Q: What is the target, and where does the binder sit?

A: It is a nucleotidyltransferase family protein from Eubacteriales, possibly just one domain. The binder, a nanobody, is modelled against a short helical stretch and neighbouring loops.

Q: Here are the sequences, each numbered sequentially rather than by an antibody scheme.

Target: MSRLGGVILAAGLSSRMKQFKPLMMIDGKSMIRHVIDLMCGAGAETIVVVTGHNRARIEAHLADAGVLFAFNPDYAHTQQLESLRIGLSALHGHADRILISPADVPLVSPQTVRDLLALSGDFVRPMYHAEAGHPVILDASFIPMLMTYDGPGGLRGAVESSGCILTELDVADRGTVLDNDTPEDFERLRRFFACSNAESER

Starting nanobody: QVQLVESGGGLVQAGGSLRLSCAASGFTISEYSMAWYRQAPGKEREWVAAIDPPTGLTKYADSVKGRFTISRDNAKNTVYLQMNSLKPEDTAVYYCYVSIYDKYWGQGTQVTVSA

Computed backbone of the complex, before any changes:
């Protein structure tokens, strides 16, 4: 039976924000907790949180969340592909498919993830109005290539140069592209959450 | 000090076989993913095959799949590339690669496949 894993990228600096992004709260739950709950609800058996900046705060916050931690000591100087590599190594081959998400995309719907998981492909990603979103699903057979890619463009460059099968799903779920990079983004996320709940409660 | 030394290249006729070796020092190959790259004259360096120790998985470029096999011998700290059914288009300098915070390349070994 295929095993599902998760990698959450939480090593980055919050240089444009006065607060540490992964711990900012929406509806009484931190952004990173929203992502963890999404992955757990999708059936992820092993979830690795890749830490860097504010490592101690994230680990303390998530001490009872049942996730693994992996630390990127070069978080100030490395791109997201390096954090992904650390997370994939920490999975230790316990997954056949891997959900990959940054910690700052907290409001993806569970149905979107189920729809993505129903697709086949070496990389599977959502597209919202022609914009690529999150989470991305990686087939574990591509780990050796990702760990040894030495070209431009990070993960995107690796996918484009590898001859892999990229599967894209057009989605109506704006949550797949709503990240939290600026204070304006955070207010946009809060409004999106409020509108989504109002529709649900009808 | 991380070093990678390739050997085993040479001249071979199409359809033949060669086995490349990459002797590693300064790190333990069982801990890091390693790859072979190649570069033909006038072309960009291209990824050929890789092995990932934590998962035990291997992966190959489409152009070599089914003909090349990457393997390792942890006791000798050496990674291999077995190349079978060689074609003239496999002619290139072959490089061993590892990333350990920095990127490390061997000096390369020439493989020449004659028609």
């Amino acid at each position: 039976m295929s095993r599902l894993g998760g990698v959450i990228l939480a090593a980055g600096l919050s240089s444009r924000m006065k607060q540490f992004k992964p711990l900012m709260m929406i509806d009484g739950k931190s952004m990173i907790r929203h992502v963890i709950d999404l992955m757990c609800g999708a059936g992820a058996e092993t979830i690795v949180v890749v830490t860097g900046h504010n490592r101690a705060r994230i680990e303390a916050h998530l001490a009872d969340a049942g996730v693994l931690f992996a630390f990127n000591p070069d978080y100030a100087h490395t791109q997201q592909l390096e954090s992904l590599r650390i997370g994939l190594s920490a999975l230790h081959g316990h997954a056949d498919r891997i959900l990959i998400s940054p910690a700052d995309v907290p409001l993806v719907s569970p149905q979107t993830v189920r729809d993505l998981l129903a697709l086949s492909g070496d990389f599977v990603r959502p597209m919202y109005h022609a914009e690529a979103g999150h989470p991305v699903i990686l087939d574990a057979s591509f780990i050796p290539m990702l760990m040894t890619y030495d070209g431009p463009g990070g993960l995107r460059g690796a996918v484009e140069s590898s001859g892999c099968i990229l599967t894209e799903l057009d989605v109506a779920d704006r949550g797949t592209v709503l990240d939290n990079d600026t204070p304006e983004d955070f207010e946009r996320l809060r409004r999106f959450f409020a509108c989504s709940n109002a529709e649900s409660e009808r | 000090q991380v070093q990678l030394v390739e050997s085993g290249g040479g001249l071979v006729q199409a359809g033949g076989s060669l086995r490349l070796s990459c002797a590693a020092s300064g790190f333990t190959i069982s801990e890091y993913s390693m790859a072979w790259y190649r570069q033909a004259p006038g072309k960009e360096r291209e990824w050929v095959a890789a092995i990932d120790p934590p998962t035990g998985l291997t992966k190959y470029a489409d152009s070599v799949k089914g003909r090349f096999t990457i393997s390792r011998d942890n006791a000798k700290n050496t990674v291999y590339l077995q190349m079978n059914s060689l074609k003239p288009e496999d002619t290139a300098v072959y490089y061993c690669y590892v990333s350990i915070y920095d990127k490390y390349w061997g000096q390369g070994t020439q493989v020449t496949v004659s028609a």

How are mutants judged?

A: Each is compared with the working design, the best so far. All structures and binding effects are computed, with nothing made or measured.

Q: What does the nanobody mutant Met34Leu/Ala35Gly/Thr58Asp/Tyr101Val do?

A: It is predicted to be strongly deleterious, with no reliable binding pose. Ala35 originally rests against the target's Thr148, and glycine removes that methyl group, though any of the mutations could be responsible.

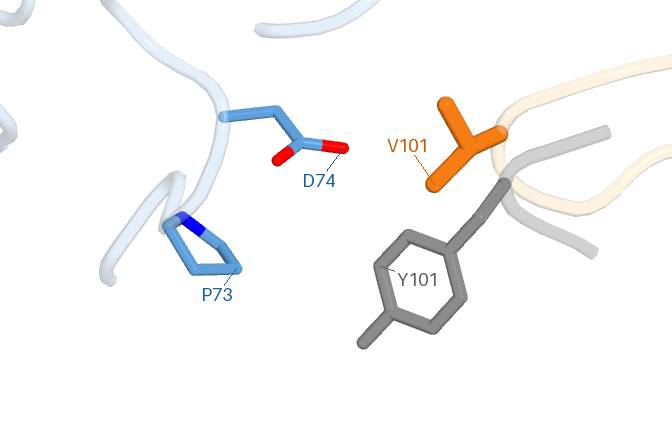
Tyr101Val near the target's Pro73 and Asp74, with the old side chain gray, the new one orange and the target blue. Each close-up shows one of several predicted models, with close polar atoms joined by dashes; the text follows the consensus of the predictions, so the two can differ.

Q: And Ser33Ala/Met34Val/Asp52Phe/Tyr101Leu?

A: Predicted affinity is far lower, and the placement becomes uncertain. Asp52, in CDR2, lies against the target's Ile143 and Pro144, where a phenyl ring might not fit, but this mutant cannot single it out.

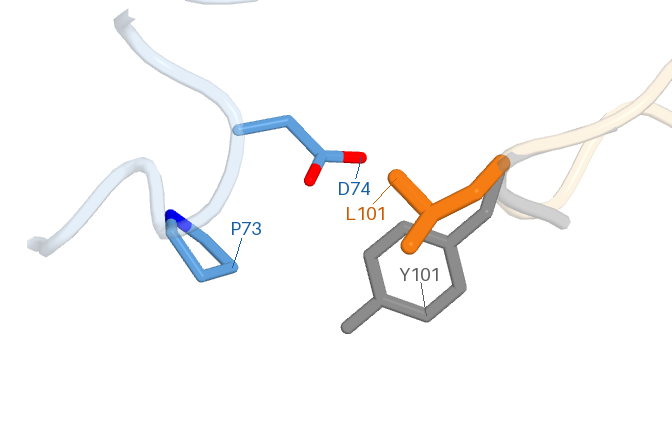
Tyr101Leu with the target's Pro73 and Asp74.

Q: What about Ala50Ile alone?

A: It is predicted to be highly deleterious. This CDR2 alanine nestles against the target's Pro144 and Thr148, and with isoleucine no dependable pose emerges. The space probably suits a methyl group and little more.

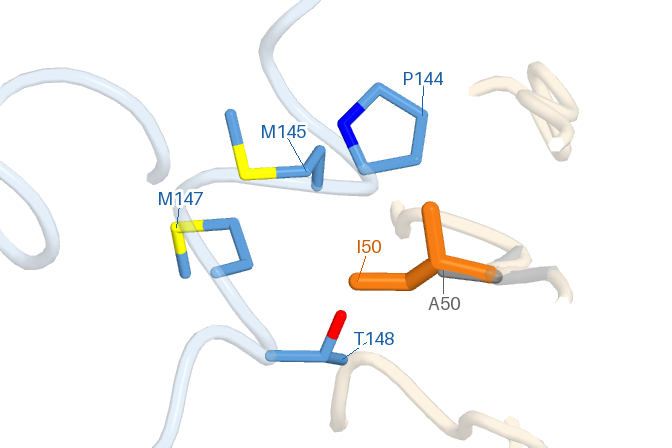
Ala50Ile beside the target's Pro144 and Thr148.

Q: How does Ser33His/Thr58Trp/Tyr97Glu/Tyr101Asp fare?

A: Predicted affinity drops sharply, leaving no clear pose. Tyr97, in CDR3, contacts the target's Thr148 and Asp150, so glutamate could bring like charges together. Histidine also adds bulk where Ser33 meets the target's Met147.

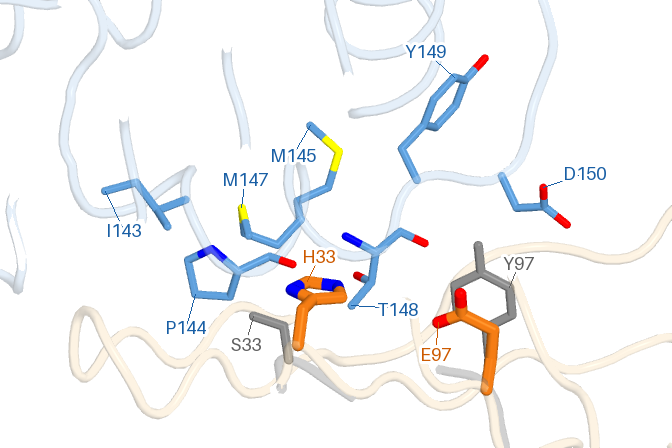
Ser33His and Tyr97Glu with the target's Met147, Thr148 and Asp150.

Q: What happens with Met34Val by itself?

A: The prediction is strongly deleterious, and the pose is unresolved. Met34, in CDR1, only grazes the target's Thr148, so contacts do not explain this. The position usually faces a nanobody's core, suggesting an indirect effect.

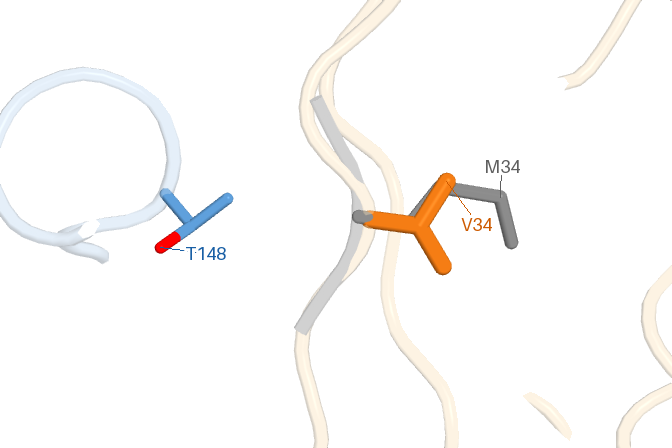
Met34Val and the target's Thr148.

Q: And Ile51Thr/Asp52Gly/Lys59Arg/Tyr97Ser?

A: Predicted affinity is much lower, without a trustworthy pose. Glycine and serine strip away side chains that meet the target's Pro144 and Thr148, respectively, while arginine alters the contact with its Phe142. Their effects cannot be separated.

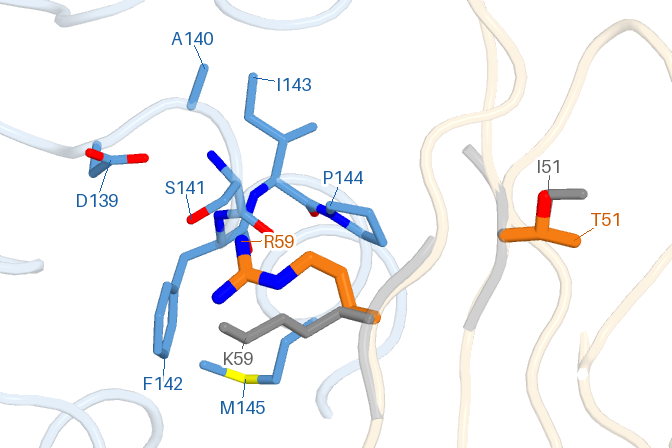
Lys59Arg and Ile51Thr near the target's Phe142 and Pro144.

Q: What does Pro54Gln do?

A: It is predicted to be severely deleterious. Pro54 leans on the target's His92, and the glutamine version finds no convincing placement. Proline may provide both a compact contact and stiffness in CDR2.

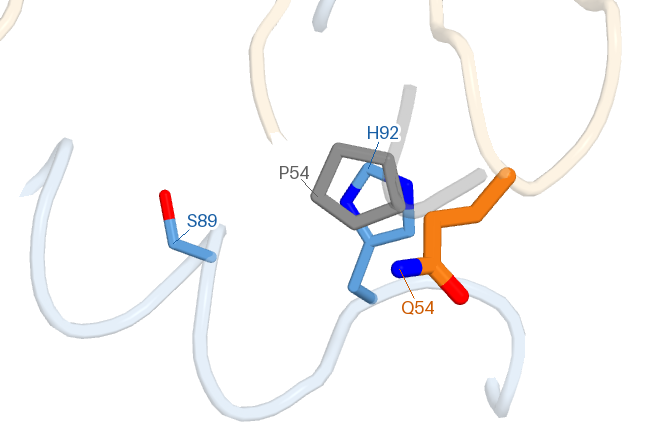
Pro54Gln with the target's Ser89 and His92.

Q: How about Ser33Thr/Asp52Leu/Thr55Tyr/Tyr97Phe?

A: Predicted affinity falls a long way, and the pose is uncertain. The first three mutations enlarge side chains facing the target's Met147, Pro144 and Gly93, respectively, so crowding is plausible. Tyr97 also loses its hydroxyl.

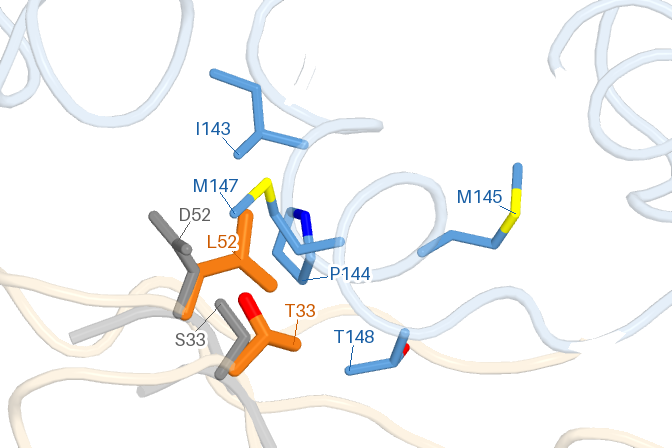
Ser33Thr and Asp52Leu near the target's Ile143, Pro144 and Met147.

Q: And Pro53Ala?

A: It is predicted to be deleterious, though less so than the earlier mutants, and again lacks a firm pose. Pro53 makes no consistent target contact, so the interface offers no explanation. In this background it may help shape CDR2.

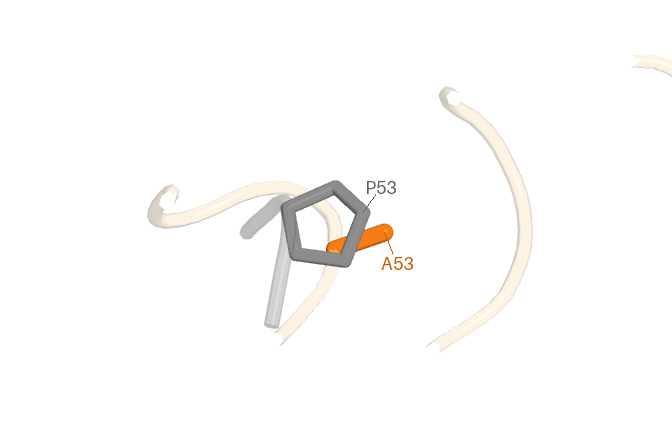
Pro53Ala, with no target residue close enough to draw.

Q: What comes of Asp52Pro/Leu57Tyr/Thr58Arg/Tyr97Ser?

A: Far lower affinity is predicted, with no settled placement. Leu57 offers a nonpolar surface to the target's Ala140 and Pro144. Tyrosine might fit there poorly, or the new proline might distort CDR2, among other possibilities.

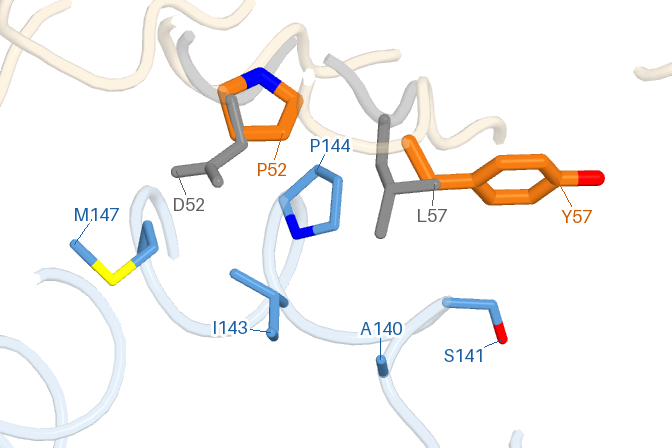
Asp52Pro and Leu57Tyr with the target's Ala140, Ile143 and Pro144.

Q: And Ser33Asp/Ala50Lys/Leu57Asn/Lys103Arg?

A: The combination is predicted to be very deleterious and yields no reliable pose. Arginine could in principle preserve Lys103's salt bridge to the target's Asp150. The others put charged or polar groups against its largely nonpolar helix, which seems more costly.

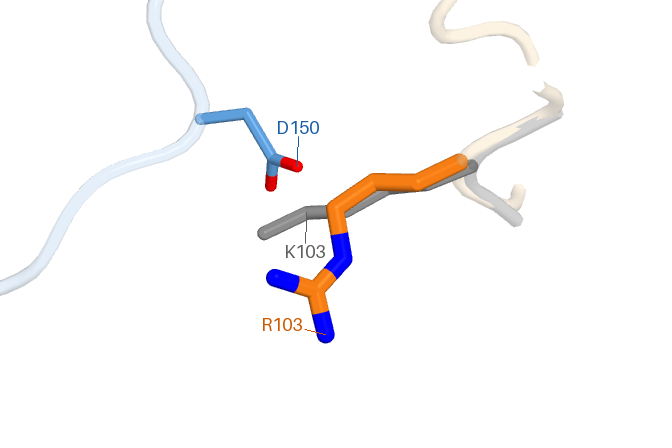
Lys103Arg and the target's Asp150.

Q: What about Thr58Met?

A: Predicted affinity is far lower, and the pose becomes doubtful. Thr58 merely brushes the target's Pro144, too little to explain this. Its branched side chain may support the strand carrying Leu57 and Lys59.

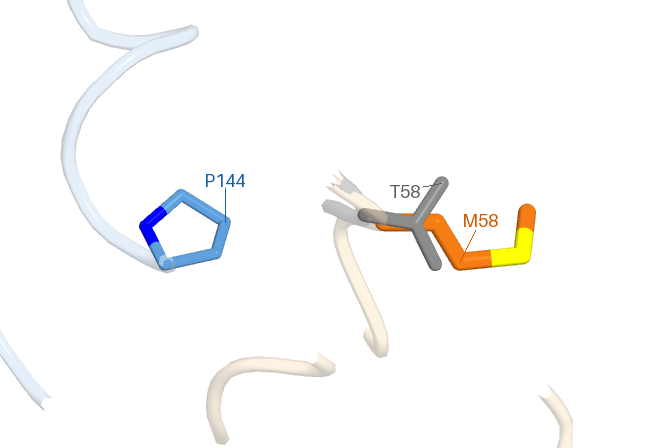
Thr58Met near the target's Pro144.

Q: What does Ser33Ala do alone?

A: It is predicted to be strongly beneficial and becomes the working design. Like serine, alanine sits against the target's Met147, and the binder's Thr55 now also contacts the target's Ile143. Removing a hydroxyl probably suits methionine's nonpolar side chain without adding bulk. The earlier mutant containing Ser33Ala presumably suffered from its other mutations.

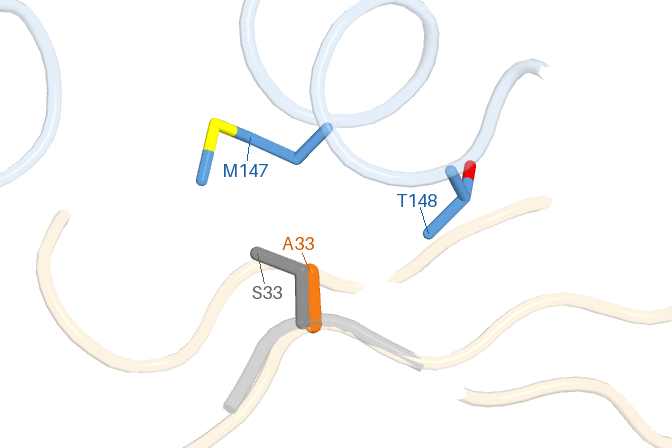
Ser33Ala with the target's Met147 and Thr148.

Q: On that background, how does Ala50Leu/Thr58Tyr/Lys59Ile/Lys103Ser fare?

A: Predicted affinity is much lower, with no credible pose. Serine cannot keep the salt bridge to the target's Asp150, and leucine may crowd its Pro144 and Thr148. Neither effect is isolated.

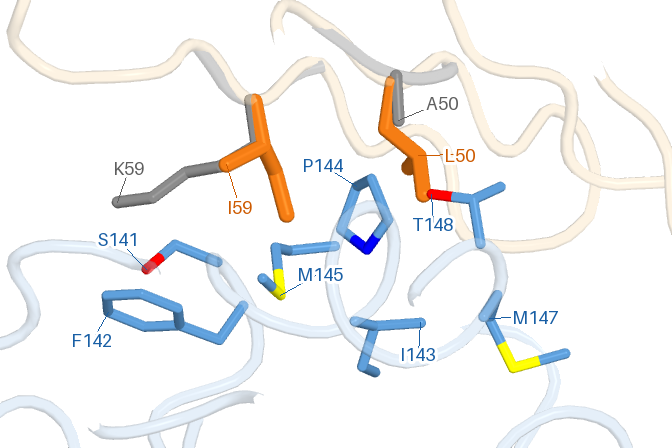
Ala50Leu and Lys59Ile near the target's Phe142, Pro144 and Thr148.

Q: And Glu31Asp/Met34Val/Pro53Ala/Ser99Leu?

A: Predicted affinity is higher, and all of these join Ala33 in the working design. Ser99, in CDR3, has no lasting contact, whereas leucine packs against the target's Arg85, perhaps along its hydrocarbon stem. The binder's Lys59 gains a salt bridge to the target's Asp122, while Thr55 loses its contact with Ile143.

Positions 31 and 53 stay clear of the target, and Val34 only skims Thr148. No single mutation can take the credit. Met34Val and Pro53Ala are each predicted to be deleterious in the starting design, so their effects appear to depend on context.

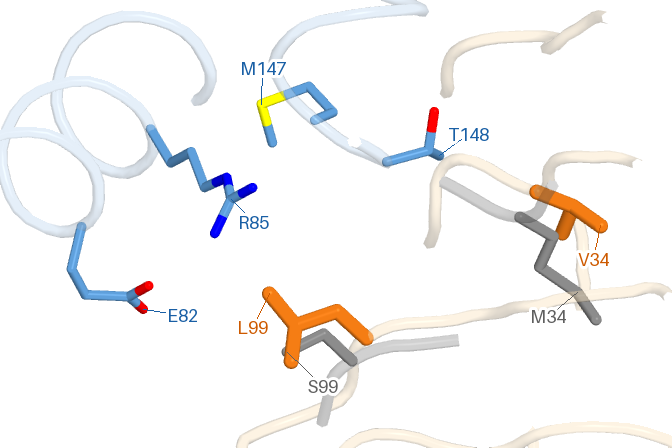
Ser99Leu and Met34Val with the target's Glu82, Arg85, Met147 and Thr148.

Q: What about Ala33Val/Ala50Val/Thr55Ser/Leu99Ile?

A: It is predicted to be heavily deleterious, and the placement is unclear. Both alanines gain branches against the target's helix, which may leave too little room. Isoleucine also reshapes the side chain that meets the target's Arg85.

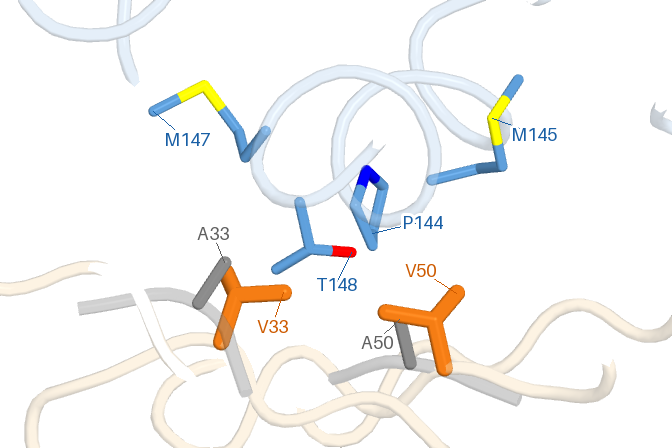
Ala50Val and Ala33Val beside the target's Pro144, Met147 and Thr148.

Q: And Thr55Gly/Leu57Ile/Thr58Pro/Lys103Asn?

A: Predicted affinity is far lower, with no dependable pose. Asparagine removes the charge paired with the target's Asp150, while glycine and proline could disturb the backbone around Leu57, which contacts the target's Ala140 and Pro144. The cause remains unresolved.

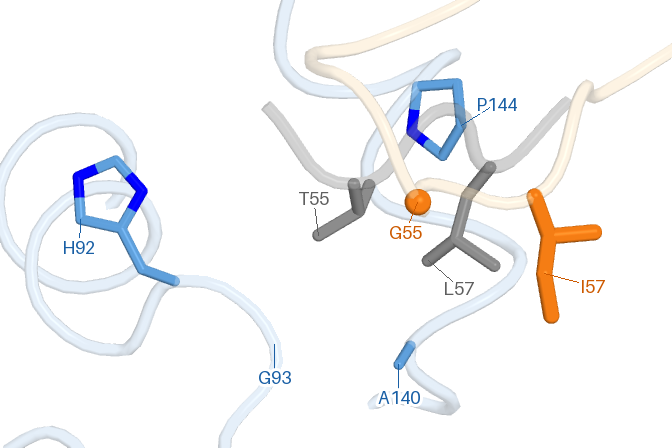
Leu57Ile and Thr55Gly with the target's His92, Gly93, Ala140 and Pro144.

Q: Which design is best overall?

A: The one carrying Glu31Asp/Ser33Ala/Met34Val/Pro53Ala/Ser99Leu. Its predicted affinity is far higher than the starting design's, and its interface is modelled with confidence.

Final nanobody: QVQLVESGGGLVQAGGSLRLSCAASGFTISDYAVAWYRQAPGKEREWVAAIDAPTGLTKYADSVKGRFTISRDNAKNTVYLQMNSLKPEDTAVYYCYVLIYDKYWGQGTQVTVSA

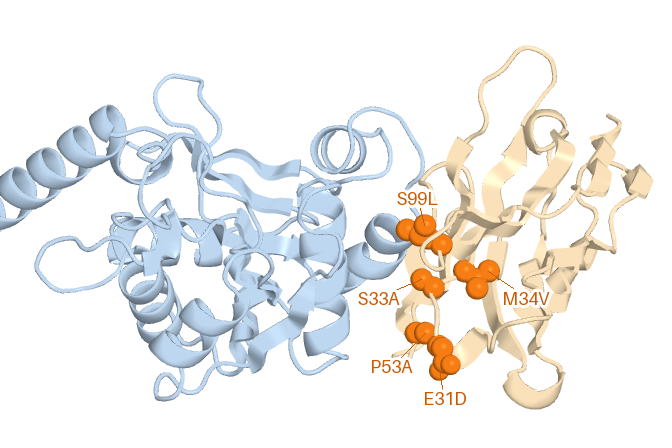
The final complex, with the target pale blue, the nanobody pale orange and side chains that differ from the start as orange spheres.

Q: What does this target want from a binder?

A: The predictions favor small, nonpolar side chains against its helix: the binder's Ala33 at Met147, Ala35 at Thr148, and Ala50 at Pro144 and Thr148. Larger residues surround them. The binder's Trp47 contacts Met145 and hydrogen-bonds to Thr148, Tyr37 hydrogen-bonds to the backbone of Thr148 and Asp150, and Tyr97 and Trp105 lie against Asp150.

Elsewhere, the favored design sets its Asp52 and Leu57 against the target's Pro144, Pro54 against His92 and Leu99 against Arg85. Its Lys59 and Lys103 supply positive charges for the target's Asp122 and Asp150.

The predictions argue against added bulk at binder position 50, and probably at 33, and against replacing Pro54 or Thr58. Giving up Lys103 also looks risky, although that evidence comes only from combined mutations.